# Fitting a nanobody to ferrous iron transport protein A

A helical phenylalanine, flanked by loops and charged side chains, marks this site on ferrous iron transport protein A from Eggerthellaceae.

Target: MVAKDSSVGASMPQVPLAFLESGRRGVVVKVRGRDEQRRHLENLGFVAGAPVGVASHVAGDLIVEVKGTRVALSREAALKVVVAAG

Starting nanobody: QVQLVESGGGMVQPGGSLRLSCAASGFTISRSDMSWVRRAPGKGPEWVSYIDASGTLILYADSVKGRFTISRDNAKNTLYLQMNSLKPEDTALYYCARHDYSNGYPAYWGQGTQVTVSS

Modelled complex:
Amino acid sequence: MVAKDSSVGASMPQVPLAFLESGRRGVVVKVRGRDEQRRHLENLGFVAGAPVGVASHVAGDLIVEVKGTRVALSREAALKVVVAAG
Amino acid sequence: QVQLVESGGGMVQPGGSLRLSCAASGFTISRSDMSWVRRAPGKGPEWVSYIDASGTLILYADSVKGRFTISRDNAKNTLYLQMNSLKPEDTALYYCARHDYSNGYPAYWGQGTQVTVSS
């Protein structure tokens, strides 16, 4: 017997982007870090509300989709992008 | 074989403290990125805290920052989560997780330890 549905949409878990499996998607909540590095990530499209998707992991680094474009992120950079996973 | 065994959960009143432990076997904790993840009743998993292999990068979810402290004892191959100023919304099953070396996401999980915060 399948368990009854729960209120899974009541809150969205927040995780660093680096923690999402390939094929998972999320929405950027914020970018952590020093002003210069933070601005660099924001210039790449990682701004609050932006949908993002993880296309692949390569040795811990990520290829992500943001603003309709694939962007390569180091693991260090992807750890600073906080997303609401969905 | 990789195993993670969480312990230290229990029932506590709001404002109380607990320290969770995660005994690791089958791998060396100081060579792995590790996290604590929790699952509250009726909700999906919520990442709580992270420590990288070197021990120099530590991250917390905003909801626990300032109240929870992740640490480890490499000699005992054990990860800890010190939880202070506990609130009813901290009630959850708490898991220790090892991140996959190649992909970087939390891939290996223990069975969890229950934390219940209520009057």

Every structure and outcome here comes from prediction, and none from experiment. Numbering runs sequentially along each chain.

Initially, the target's Phe19 is surrounded by the binder's framework Trp47 and by residues of its binding loops (CDRs): Tyr50, His99, Tyr105 and Pro106. Each step changes residues in the template, the best nanobody so far.

## Leu59 to Pro, Tyr105 to Ser

Leu59 in CDR2 grazes the target's Pro16 and Leu79, while Tyr105 in CDR3 rests against its Phe19 and Glu21. Can proline and serine replace them?

The modelled interface deteriorates. With no reliable pose, neither change can be singled out.

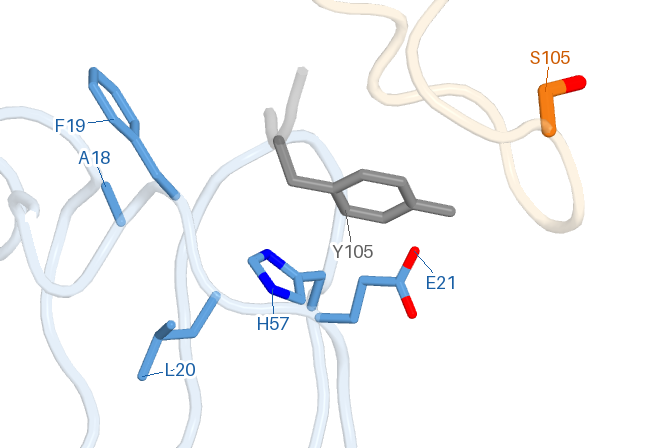
Tyr105 to Ser, overlaid on the template's pose, with the old side chain gray, the new orange, and target residues including Phe19 and Glu21 blue. The close-ups each come from a single predicted structure, whose polar contacts are dashed; the text follows the consensus of the predictions, so the two can differ.

## Asn103 to Arg, Tyr105 to Gly, Pro106 to Met

In CDR3, Asn103 hydrogen-bonds to target His57, and Tyr105 and Pro106 cover target Phe19. What happens when all three change?

Predicted affinity decreases, and the variant cannot be placed with confidence, leaving the cause open.

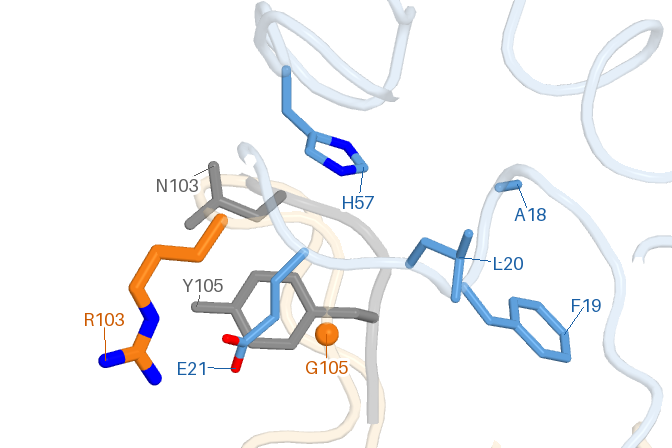
Asn103 to Arg and Tyr105 to Gly, overlaid near target Phe19 and His57.

## Asp33 to Leu

Asp33 in CDR1 forms a salt bridge with target Arg75. Would a hydrophobic side chain serve?

Leucine is predicted to be harmful. No dependable pose emerges, probably because the arginine loses its charged partner.

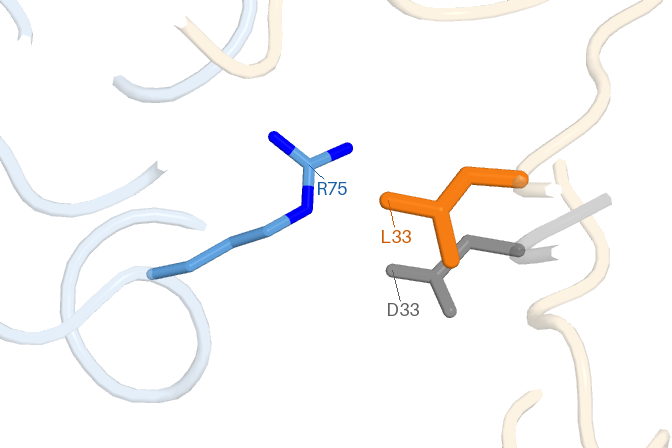
Asp33 to Leu beside target Arg75.

## Ser35 to Trp, Tyr50 to Asn, Asn103 to Ser

Ser35 in CDR1 brushes the target's Phe19, Tyr50 in CDR2 meets its Phe19, Leu79 and Arg75, and Asn103 touches its His57. How does changing all three loops fare?

This is a poorer predicted binder, with no clear pose. Crowding at 35 or the loss of Tyr50's ring could contribute.

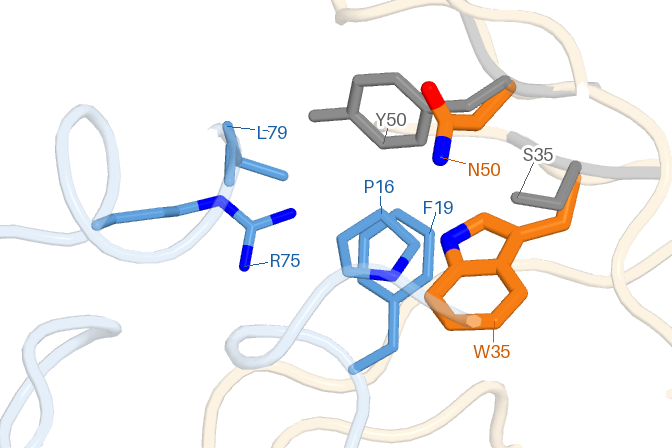
Tyr50 to Asn and Ser35 to Trp, overlaid near target Phe19, Arg75 and Leu79.

## Ser102 to Arg, Tyr108 to Trp

In CDR3, Ser102 shares a backbone hydrogen bond with target Gly60, while Tyr108 has no lasting contact. What do larger side chains bring?

The modelled interface improves, and both changes enter the template. Arg102 keeps the backbone bond. Trp108 lies against target Lys4 and bonds to its backbone, suggesting that the broader ring helps engage the target's N-terminal stretch, though neither change is tested alone.

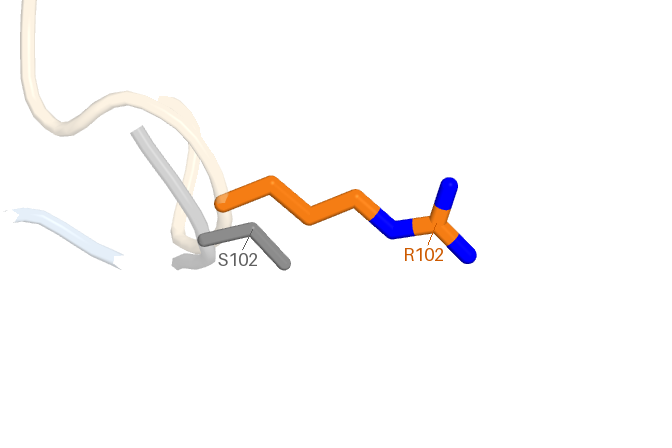
Ser102 to Arg, with no target residue close enough to draw.

## Tyr105 to Gly, Pro106 to Met, Ala107 to Tyr

Tyr105 now lies against the target's Phe19, Leu20, Glu21 and His57. Pro106 touches that same phenylalanine, and Ala107 has no steady partner. What if the bulk moves along CDR3?

Predicted affinity increases, and all three changes are kept. Gly105 makes only light contact, but Met106 nestles against the target's Ser7, Met12 and Phe19 and bonds to the serine's backbone. Tyr107 meets target Ser6 and Val8. Binder Asn103 and Trp108 gain backbone bonds to target Ser22 and Asp5, respectively, while Arg102 loses its own.

The loop seems to resettle along the N-terminal stretch, perhaps freed by gaining glycine and shedding proline. The same Gly105 and Met106 appeared in an unsuccessful earlier step, so their surroundings probably matter.

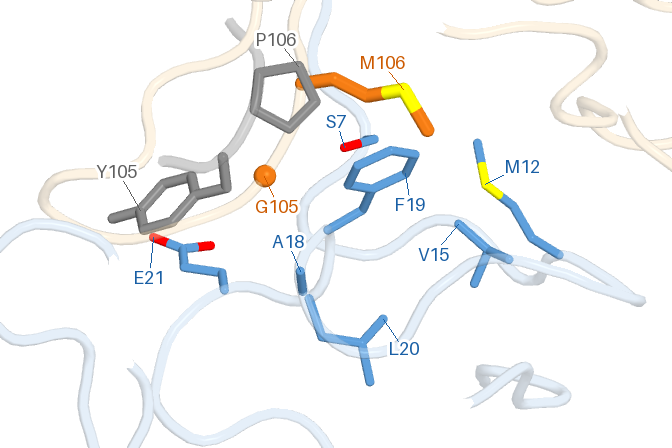
Tyr105 to Gly and Pro106 to Met beside target Ser7, Met12 and Phe19.

## Ser35 to Arg, Tyr107 to Phe

Ser35 sits at the edge of target Phe19, and Tyr107 leans on target Ser6 and Val8. Can one gain a charge and the other lose its hydroxyl?

The variant is far inferior by the score and lacks a reliable pose. A long, charged arginine may fit badly beside the phenylalanine, but its effect is not isolated.

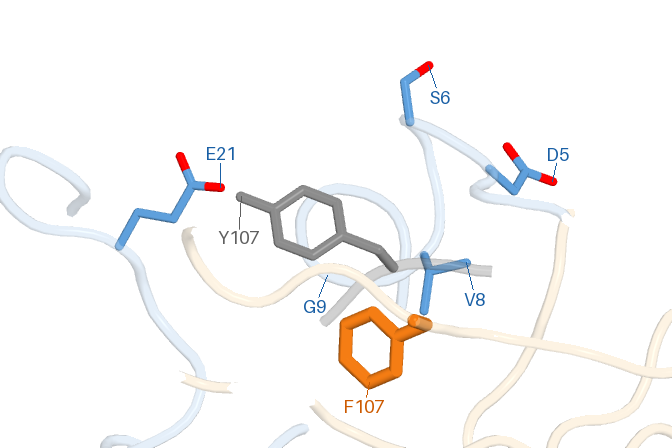
Tyr107 to Phe near target Ser6 and Val8.

## Leu57 to Val, Met106 to Asn, Trp108 to His

Leu57 in CDR2 skims target Leu79, while Met106 and Trp108 line the N-terminal stretch. Will valine and two more polar residues do?

Predicted affinity decreases sharply. No trustworthy pose remains, plausibly because CDR3 gives up nonpolar packing surface.

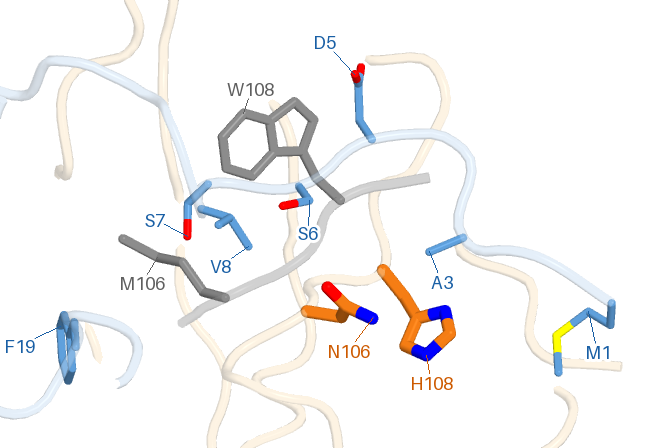
Met106 to Asn and Trp108 to His, overlaid near target Asp5, Ser7 and Phe19.

## Gly105 to Asp

Gly105 lightly touches target Ser7, Phe19 and Glu21. Does an acid suit this spot?

It is predicted to be very harmful, and the pose becomes uncertain. Repulsion from the target's Glu21 or lost backbone freedom could explain this.

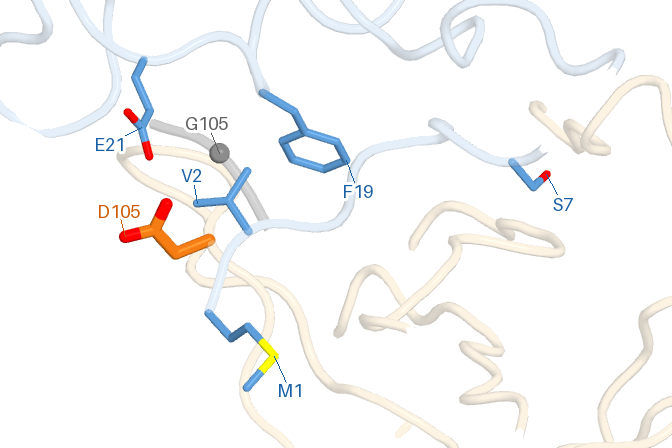
Gly105 to Asp beside target Ser7, Phe19 and Glu21.

## Tyr50 to Arg, Tyr101 to Lys, Arg102 to Lys

Tyr50 contacts target Phe19 and hydrogen-bonds to target Arg75, while CDR3's Tyr101 and Arg102 just reach target His57. Is more positive charge useful?

The modelled interface deteriorates badly, with no settled pose. One suspect is Arg50, which would face the target's own arginine.

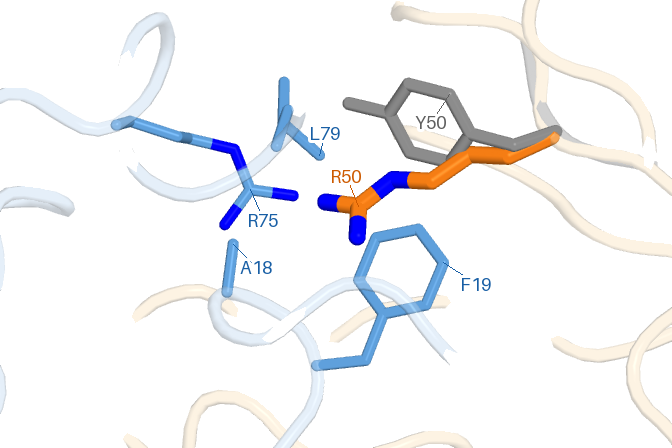
Tyr50 to Arg, overlaid near target Phe19 and Arg75.

## Ser35 to Gly, Tyr101 to Val, Arg102 to Tyr

These residues make only glancing contacts, Ser35 with target Phe19 and the others around target His57. Are they free to vary?

The result is a much poorer predicted binder. Gly35 has no steady contact, Val101 bonds to target Gly60's backbone, and Tyr102 meets target Ala59. Meanwhile, Met106 loses its contact with target Met12, and Tyr107 with target Val8. Gains at one end of CDR3 may cost more at the other.

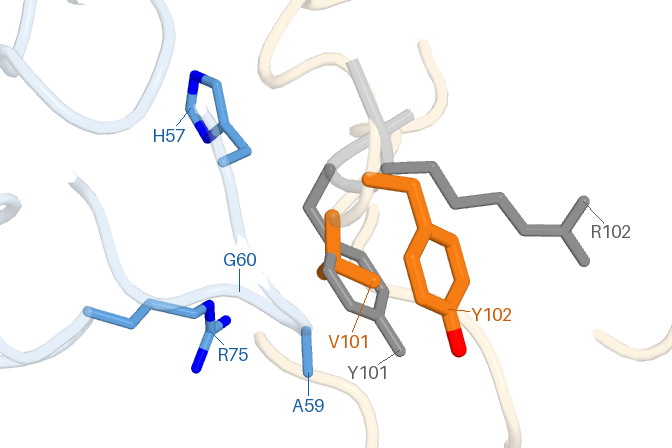
Tyr101 to Val and Arg102 to Tyr near target His57, Ala59 and Gly60.

## Arg102 to Glu, Trp108 to Tyr

Arg102 grazes target His57, and Trp108 spans target Asp5, Ser6 and Ser7. What follows from a reversed charge and a smaller ring?

Predicted affinity decreases steeply. Tyrosine may cover the stretch less well, though there is no firm pose to show it.

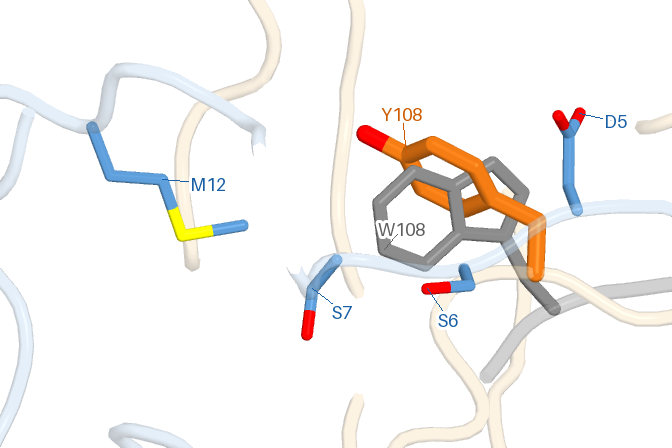
Trp108 to Tyr, overlaid near target Asp5, Ser6 and Ser7.

## Ser35 to Tyr

Ser35 scarcely reaches target Phe19. Could an aromatic ring make more of that contact?

This single change is predicted to be strongly harmful and leaves no convincing pose. There is probably too little room for a ring.

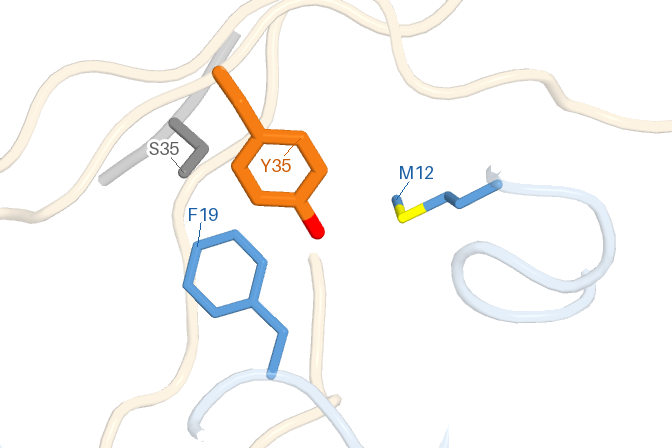
Ser35 to Tyr beside target Met12 and Phe19.

## Tyr50 to Leu, Gly104 to Ile, Trp108 to Phe

Tyr50 contacts the target's Phe19 and Arg75, Gly104 in CDR3 skims its Phe19, Leu20, Glu21 and His57, and Trp108 follows its N-terminal strand. How do purely hydrophobic replacements perform?

They are far inferior by the score. Without a credible pose, their effects cannot be separated.

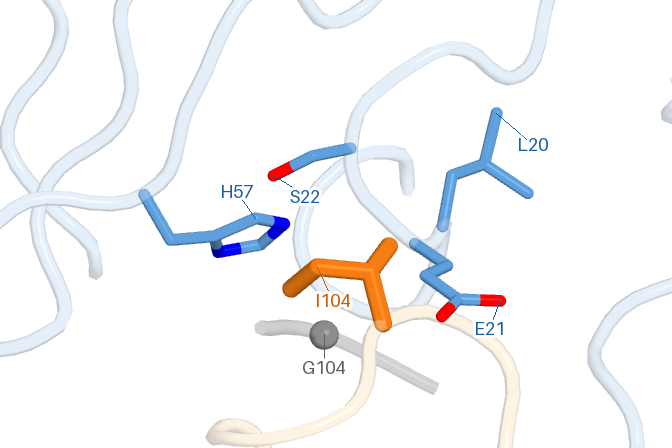
Gly104 to Ile, overlaid near target Leu20, Glu21 and His57.

## Gly104 to Val

Gly104 passes close to target Leu20, Glu21 and His57. What does adding a side chain do on its own?

The modelled interface deteriorates severely, and placement is again uncertain. Both branched replacements may crowd the target or resist a bend that glycine allows.

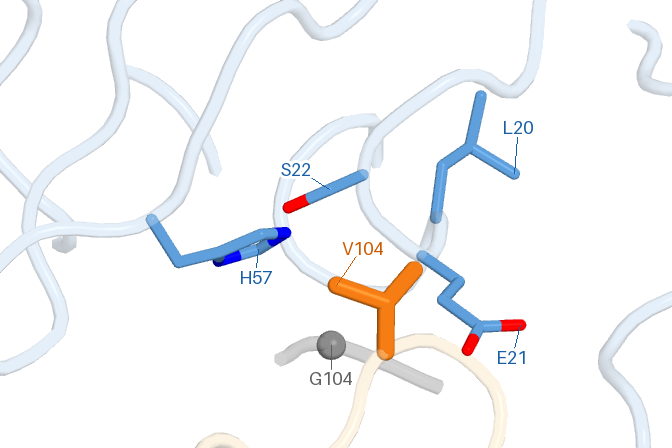
Gly104 to Val, overlaid near target Leu20, Glu21 and His57.

## Tyr101 to Asp, Trp108 to Tyr

Tyr101 brushes target His57 and Gly60, while Trp108 shares a backbone bond with target Asp5. Can both shrink?

This pair makes a far poorer predicted binder. Asp101 hardly touches the histidine, and Tyr108 meets the aspartate without the bond. Met106 also loses its bonds to target Ser7 and its packing against target Phe19, hinting that tryptophan helps position its neighbours.

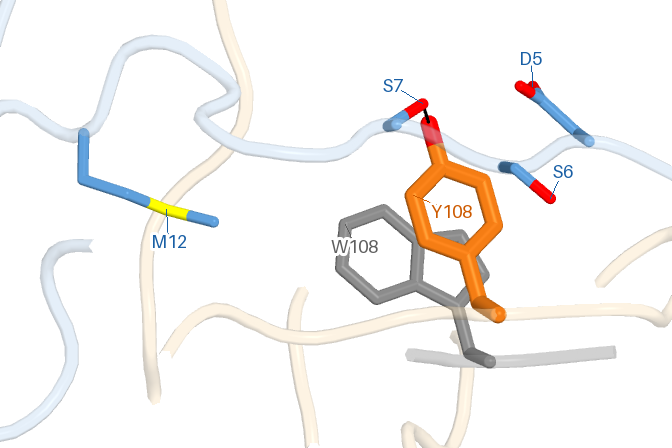
Trp108 to Tyr beside target Asp5, Ser6 and Ser7.

## Asp33 to Glu

Asp33 still pairs with target Arg75. What about the same charge on a longer side chain?

Predicted affinity increases, and Glu33 joins the template. It keeps the salt bridge and also lies against the arginine, probably thanks to its extra methylene. Elsewhere, Trp108 gains a backbone bond to target Lys4, while Tyr50 loses its hydrogen bond to the arginine.

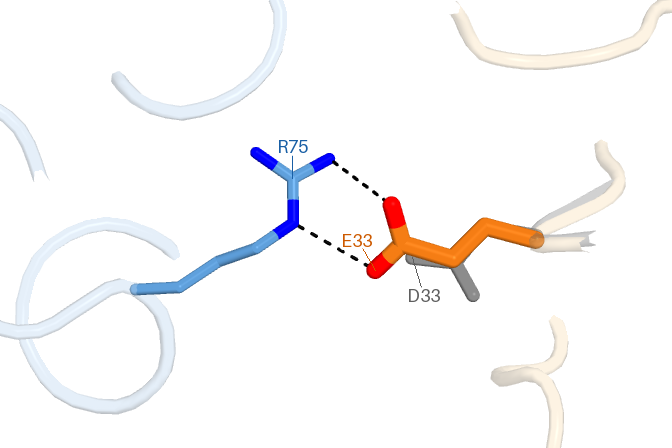
Asp33 to Glu beside target Arg75.

## Ala53 to Pro, Asn103 to Arg, Trp108 to Tyr

Ala53 in CDR2 has no regular contact. Asn103 bonds to the target's backbone at Ser22, and Trp108 at Lys4 and Asp5. How does this combination compare?

It is far inferior by the score. Pro53 remains without a partner, and Arg103 adds a salt bridge to target Glu21. However, Tyr108 only rests against target Lys4, and Met106 loses its bonds to target Ser7. The new charge pair apparently cannot offset those missing hydrogen bonds.

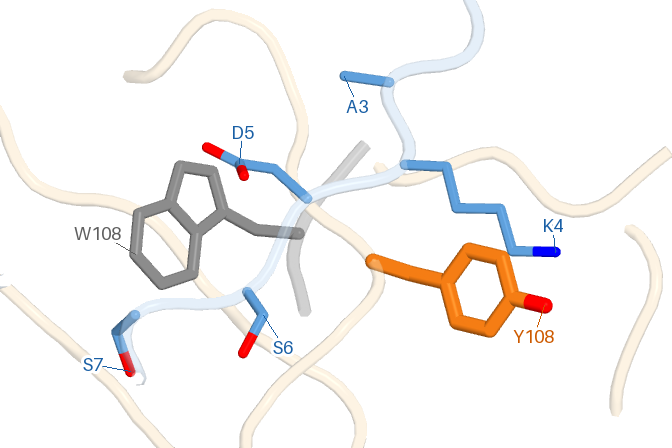
Trp108 to Tyr near target Lys4, Asp5 and Ser7.

## What this target wants

The best design, far superior to the start by the score, carries Asp33 to Glu, Ser102 to Arg, Tyr105 to Gly, Pro106 to Met, Ala107 to Tyr and Tyr108 to Trp.

Final nanobody: QVQLVESGGGMVQPGGSLRLSCAASGFTISRSEMSWVRRAPGKGPEWVSYIDASGTLILYADSVKGRFTISRDNAKNTLYLQMNSLKPEDTALYYCARHDYRNGGMYWWGQGTQVTVSS

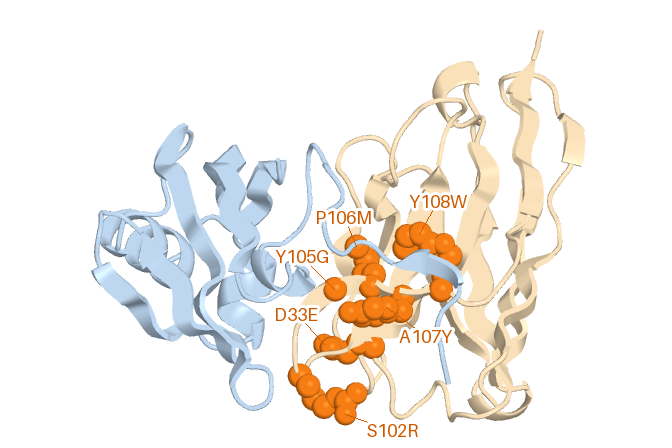
The final complex, with the target pale blue, the binder pale orange and the changed side chains as orange spheres.

The predictions favor surrounding target Phe19 with the binder's Trp47, Tyr50, His99 and Met106. They also favor acids opposite the target's basic residues: Glu33 facing its Arg75, and the unchanged Asp62 facing its Lys30 and Arg32. Along the target's N-terminal stretch, the preferred binder run is Met106, Tyr107 and Trp108, combining large packing surfaces with backbone hydrogen bonds.

Small binder residues count too: the predictions favor serine at 35 and glycine at 104 and 105. They argue against bulk at 35, branching at 104, an acid at 105 and losing the charge at 33. Every replacement of Tyr50 or Trp108 also fares worse, though always alongside other changes, so keeping both rings is the better-supported choice.